# Side-chain replacements in a minibinder against UPF0102 protein A3F66_04975

The target is UPF0102 protein A3F66_04975, from unclassified Candidatus Dependentiae.

Target sequence: MEKHSEIDFSSNQVSGNFGEELVSEFLTKHGFKVLHRNYRQRYGEIDLIAEKDEVVAFVEVKFRQNEYFNLSDVITYSKQKKIILAAKHFIAMNNFVDKVFRFDVALILKEGDDFKINYIENAFIES

Starting binder: MSIAELIRLLKNAAVDLFLAIEDGEDTEEARETVREALEAARRQGVGDNEEARRYYEILKRILEQ

Co-folded model of the target and the binder:
């Protein structure tokens, strides 16, 4: 029996898939194990979920033109709430022991004729 | 060009496109650059390189949308 993964090719979803691919490679090179990609619930979604040592990181991927220090312009409070709700669901469905849960942002930035990933640990917290 | 150079060309073209989309800019020039990168990949071939095939297919689908 052939298994098919459903891929959403709307313009927003295709750009999300590309960014996720770039950041997944970055995370793997930095010692993370990618646990899940594009984790979706009715009330929110998480681009990447990755684990390294005692840390489980919930990662939002964004394309940005420059490195602004104002993270509220990068990820809105409404989006943060949706990510937190989806993360709570993911944690409830898994038996994590002695893990620290963290919300990170990976910015894909142009640098000359190339690009870089500016990875922001603890970009926001559950409040 | 090498396969590594081709992969870098594909990735950079796509990043330029998504930056233009994110900024609400006109994307026509960036889309043309992606088309040129895809054409280069078609002419050279991606062979058995899994990464090159993956990015080629992703970018092809982006332009078809």
């Amino acid at each position: 029996m052939e298994k098919h993964s459903e891929i959403d090719f709307s313009s927003n979803q295709v750009s999300g898939n590309f960014g996720e691919e770039l950041v997944s490679e970055f995370l793997t090179k930095h010692g993370f194990k990618v646990l899940h990609r594009n984790y979706r619930q009715r009330y929110g979604e998480i681009d990447l979920i990755a684990e390294k040592d005692e840390v489980v990181a919930f990662v939002e991927v964004k394309f940005r033109q420059n490195e602004y220090f104002n993270l509220s312009d990068v990820i809105t409070y409404s989006k943060q709430k949706k990510i937190i709700l989806a993360a709570k669901h993911f944690i409830a469905m898994n038996n994590f022991v002695d893990k620290v849960f963290r919300f990170d942002v990976a910015l894909i930035l142009k640098e000359g004729d190339d690009f870089k990933i500016n990875y922001i640990e603890n970009a926001f917290i559950e409040s | 060009m090498s396969i590594a150079e081709l992969i870098r060309l594909l990735k950079n073209a796509a990043v330029d496109l998504f930056l233009a989309i994110e900024d609400g800019e006109d994307t026509e020039e960036a889309r043309e650059t992606v088309r040129e990168a895809l054409e280069a990949a078609r002419r050279q071939g991606v062979g058995d390189n899994e990464e090159a095939r993956r990015y080629y297919e992703i970018l092809k689908r982006i332009l078809e949308q």

All structures and outcomes below are predictions of a structural model, plausible but not verified by measurement.

## 1. F18K and I58L

Predicted binding is improved by F18K and I58L, and this mutant becomes the incumbent. On binder helix 1, the old phenylalanine touches target S15, F18 and F63, whereas lysine keeps only F63. On helix 3, position 58 shifts from target F18 to E21, while binder I62 moves from target V14 to F18. These contacts do not clearly explain the gain, and neither replacement can be credited alone.

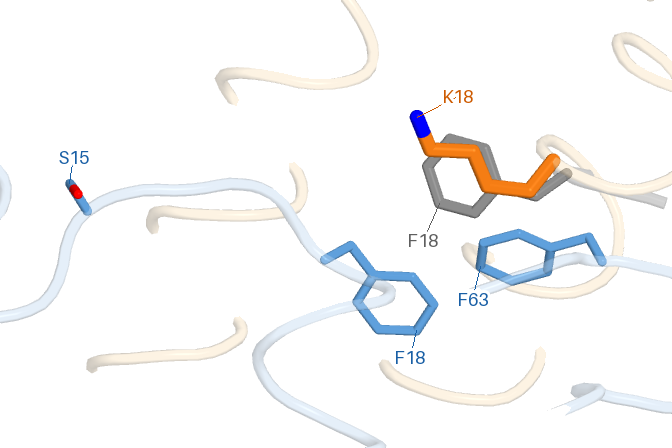
F18K beside target S15, F18 and F63, with the old side chain gray, the new one orange and target residues blue. These views use one predicted model apiece and draw its polar contacts as dashes; the text follows the consensus of the predictions, so the two can differ.

## 2. L19I and E51R

With L19I and E51R, predicted affinity rises, and both are carried forward. Isoleucine retains the leucine's contacts with target F63, R64, Q65 and K110, although binder D23 loses its hydrogen bond to Q65. On helix 3, a glutamate lying near the like-charged target E25 gives way to an arginine that forms a salt bridge with it. Relief of repulsion is a plausible cause, but the replacements are not tested separately.

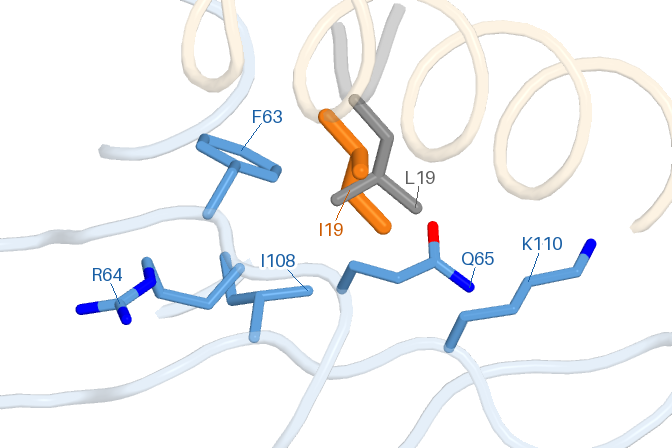
L19I with target F63, R64, Q65, I108 and K110.

## 3. Y55F

Y55F is predicted to be highly damaging and is discarded. The helix 3 tyrosine lies against target F18, E21 and E25 and hydrogen-bonds to E25. Phenylalanine keeps the ring contacts and adds target L22, but has no hydroxyl for that bond. Binder K11 also loses its salt bridge to E25, suggesting that the hydroxyl helps organize the polar contacts around this carboxylate.

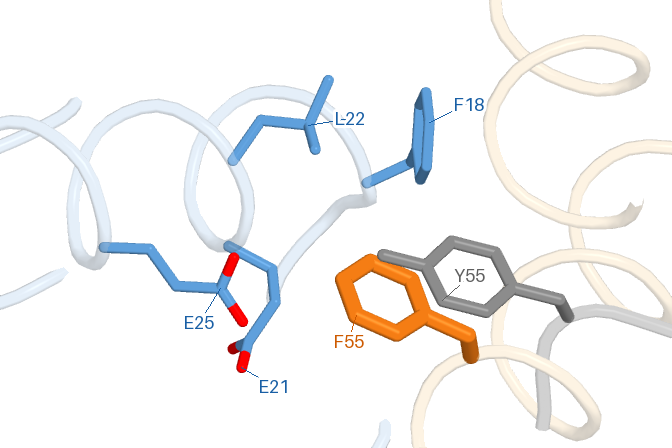
Y55F among target F18, E21, L22 and E25.

## 4. V15L and K18W

The predicted effect of V15L with K18W is strongly negative, so the incumbent stands. Binder V15 sits in a hydrophobic patch formed by target F18, F63, I108 and F115, and K18 adjoins F63. The model cannot place the mutant reliably. Enlarging both helix 1 side chains may crowd the patch, though either could be responsible.

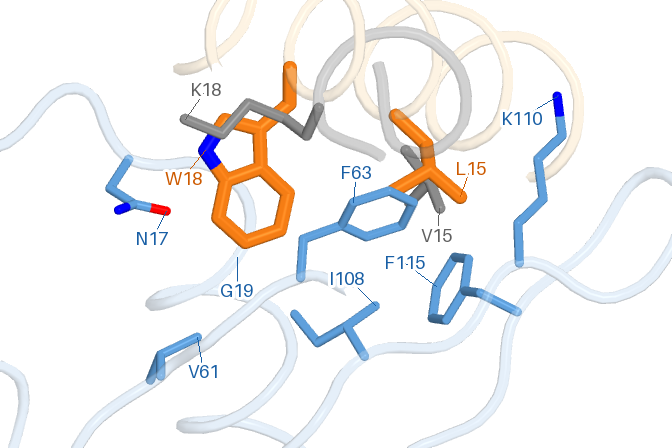
V15L and K18W near target residues including F63, I108, K110 and F115.

## 5. I62F

Predicted affinity falls steeply with I62F, which is not retained. Both side chains touch target F18 from helix 3, and binder Y55 and L59 even gain contacts with target L22 and F18, respectively. The contacts leave the loss unexplained, although a rigid ring may fit this site less well than isoleucine.

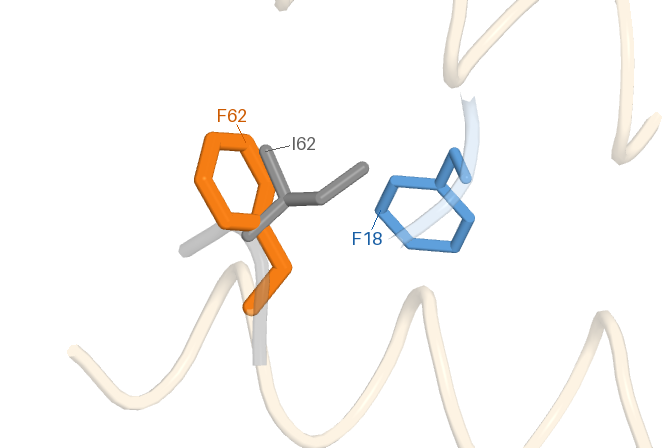
I62F next to target F18.

## 6. V15L and E22D

Combining V15L with E22D greatly reduces predicted binding, leaving the incumbent in place. Binder E22, on helix 1, forms a salt bridge with target K62 that the shorter aspartate might struggle to reach. With no dependable model of the mutant complex, that remains conjecture. V15L is shared with mutant 4, which casts suspicion on leucine without isolating it.

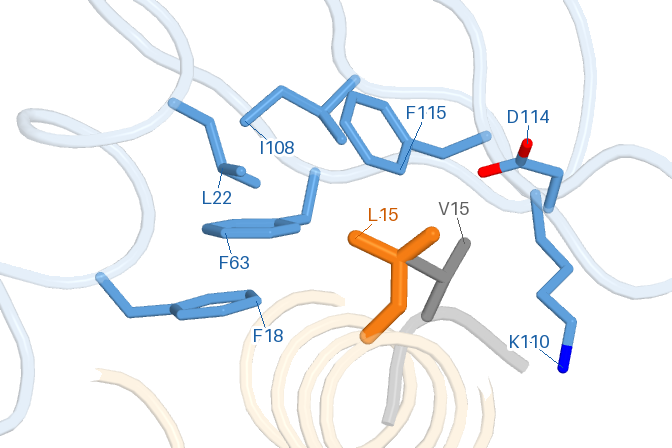
V15L amid target residues including F18, F63, I108 and F115.

## 7. N12S and I19T

N12S and I19T together are predicted to be severely deleterious, and neither is kept. On helix 1, N12 only grazes target D113, D114 and F115, whereas I19 rests against F63, R64, Q65 and K110. The mutant's position on the target is uncertain. Smaller, polar threonine may cover I19's site poorly, but a contribution from serine cannot be excluded.

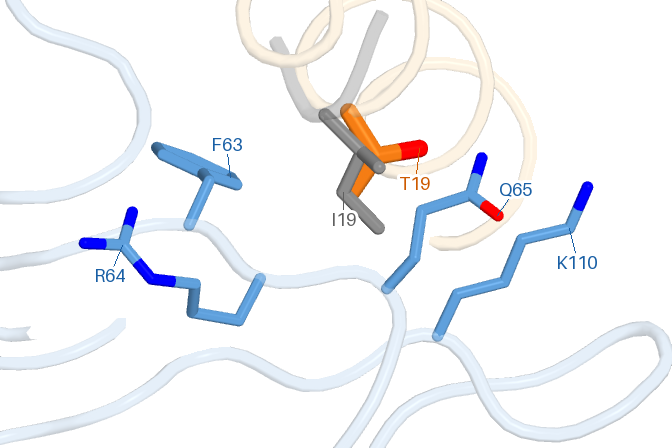
I19T facing target F63, R64, Q65 and K110.

## 8. R54H

For R54H, the predicted effect is markedly negative, and arginine stays. From helix 3, R54 lies along target E21 and forms a salt bridge with it. Histidine still touches E21, but is shorter and mostly uncharged at neutral pH. The bridge disappears, which probably accounts for the decline.

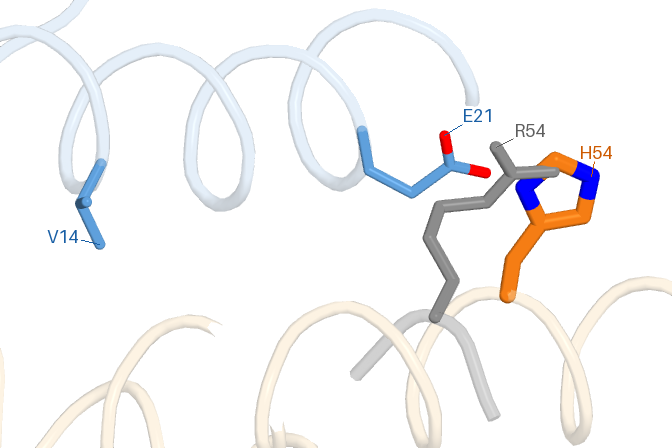
R54H with target V14 and E21.

## 9. V15W

V15W sharply lowers predicted affinity and is set aside. Valine's contacts with target F18, F63, I108 and F115 give way to no trustworthy binding arrangement. This single replacement implicates position 15 directly: the patch is hydrophobic, but apparently lacks room for an indole ring.

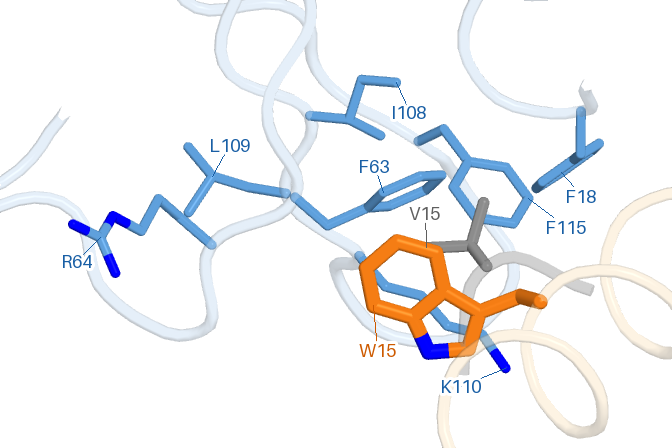
V15W near target residues including F18, F63, I108 and F115.

## 10. L58H

L58H is predicted to be very damaging, so the incumbent remains. The helix 3 leucine now contacts target N17, F18 and E21, while the histidine mutant cannot be positioned with confidence. A flat, polar ring is probably a poor substitute for an aliphatic side chain beside target F18.

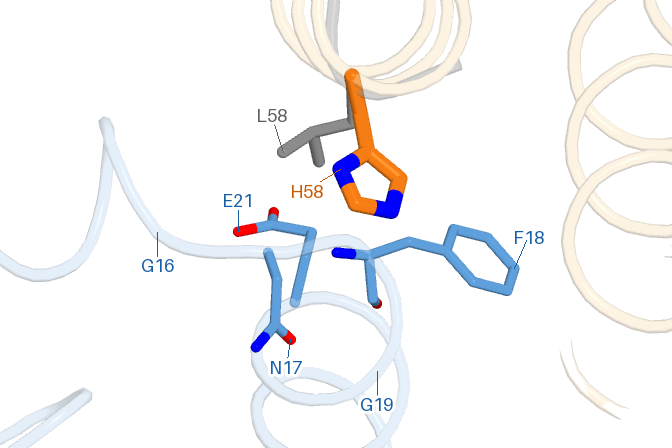
L58H, with the mutant laid onto the earlier design's pose, near target residues including N17, F18 and E21.

## 11. V15W and Y55F

Predicted binding is heavily reduced when V15W and Y55F are combined, and the pair is dropped. No reliable complex emerges. The mutant adds bulk at the hydrophobic patch and removes the hydroxyl that bonds to target E25. Each replacement is unfavorable alone, and neither evidently rescues the other.

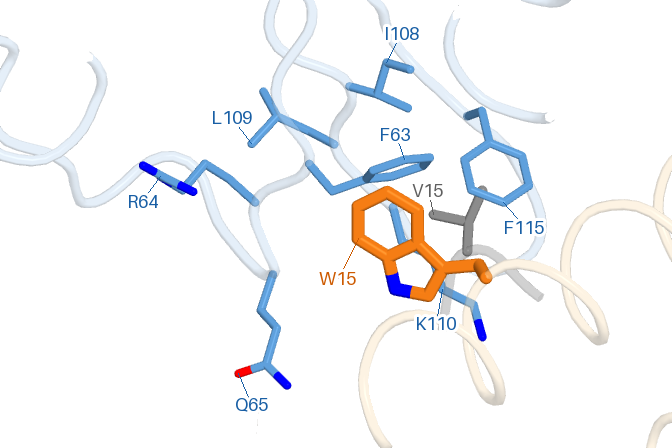
V15W near target residues including F63, I108, K110 and F115.

## 12. A14L

A14L brings a large fall in predicted affinity and is not adopted. The helix 1 alanine touches target F18 with only a methyl group, and with leucine the binding arrangement becomes uncertain. The likely reason is that a larger side chain prevents the helix from approaching this ring closely.

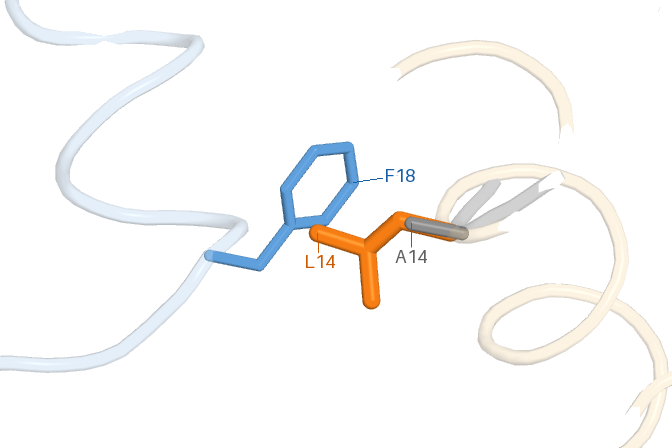
A14L, with the mutant laid onto the earlier design's pose, beside target F18.

## 13. N12D and R61V

The predicted effect of N12D with R61V is decidedly negative, and the incumbent is kept. Aspartate turns a marginal contact into a negative charge close to target D114. On helix 3, R61 hydrogen-bonds to the backbone of target loop residues S15 and G16, whereas valine merely touches S15. Repulsion and lost hydrogen bonds could both contribute.

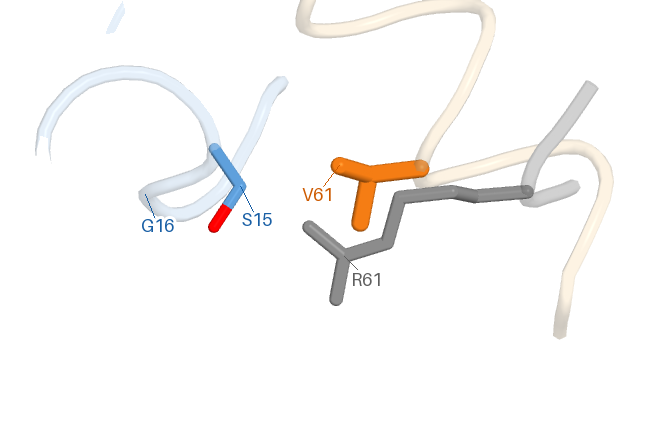
R61V beside target S15 and G16.

## 14. L59V

L59V is predicted to be beneficial, and the mutant becomes the incumbent. Leucine scarcely reaches target F18, yet the smaller valine makes clear contact with it. Binder E57 and L58 gain contacts with target V14, and Y55 with target L22. Trimming the side chain may let helix 3 settle closer to the target.

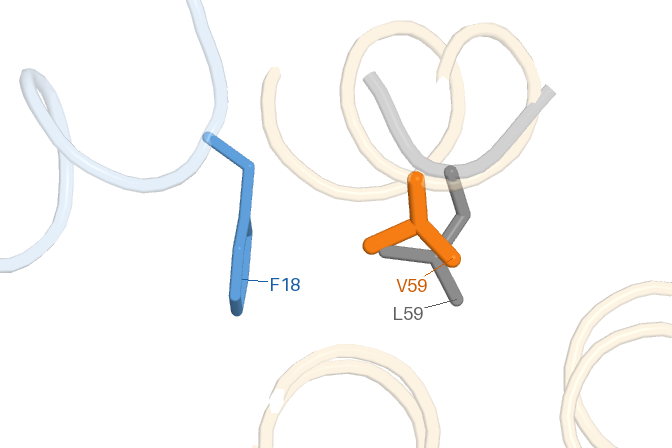
L59V beside target F18, with the old binder laid onto the new pose.

## 15. S2T and R51Q

Predicted binding is essentially unchanged by S2T and R51Q, so the incumbent is not displaced. Position 2, in a binder loop, has no persistent target contact with either residue. Glutamine exchanges R51's salt bridge to target E25 for a hydrogen bond. This suggests that a neutral donor suffices here, and that any benefit of E51R comes largely from removing the negative charge.

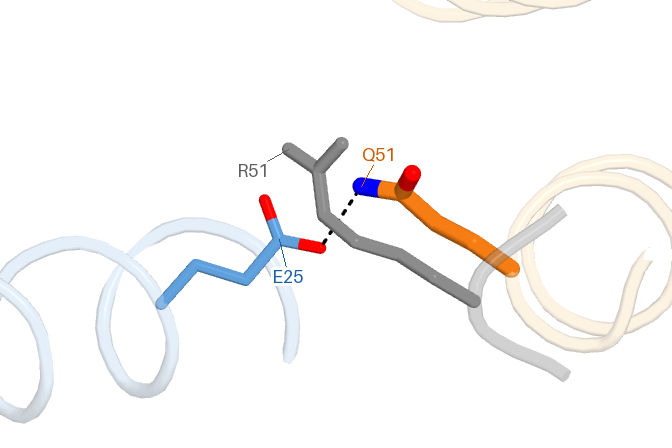
R51Q next to target E25.

## 16. V15L and E22Y

V15L with E22Y is predicted to be strongly deleterious and is rejected. Leucine keeps target F63 and F115 but loses F18 and I108. Binder E22 now only brushes target K62 and F63, whereas tyrosine lies against R64 and hydrogen-bonds to it. Meanwhile, binder I19 loses target F63 and R64. The new bond apparently cannot offset disturbed packing along helix 1, though the replacements' separate effects are unknown.

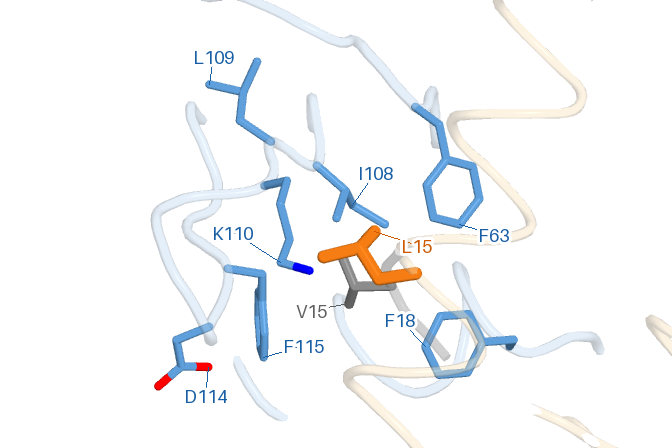
V15L among target residues including F18, F63, I108 and F115.

## The final design and the target's preferences

The best design is mutant 14, carrying F18K, L19I, E51R, I58L and L59V. Its interface is modelled with confidence, and its predicted binding is greatly improved over the start.

Final binder: MSIAELIRLLKNAAVDLKIAIEDGEDTEEARETVREALEAARRQGVGDNERARRYYELVKRILEQ

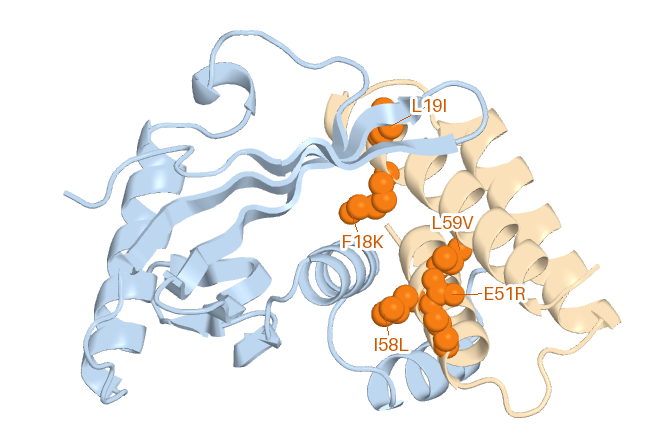
The final complex, with the target pale blue, the binder pale orange and side chains that differ from the start as orange spheres.

The predictions favor compact nonpolar side chains around target F18 and the neighboring F63, I108 and F115. On binder helix 1, this means alanine at 14 and valine at 15, with the aliphatic I19 extending toward target R64, Q65 and K110. On helix 3, L58, V59 and I62 surround target F18. Extra bulk is disfavored at 14, 15 and 62, as is histidine at 58, although leucine at 15 is tested only alongside other replacements.

At the target's acidic E21 and E25, the predictions favor positive charges and hydrogen-bond donors: arginine at binder position 54, tyrosine with its hydroxyl at 55, and arginine or glutamine at 51. Binder R61 bonds to the backbone of the target loop at V14 and G16, and is best retained on the evidence of one paired replacement. Binder R8, K11 and D16 form salt bridges with target D114, E25 and K110, respectively, but their importance is untested. Acidic side chains facing target E25 or D114 appear worth avoiding. Overall, the predictions favor a close hydrophobic fit bordered by complementary polar groups.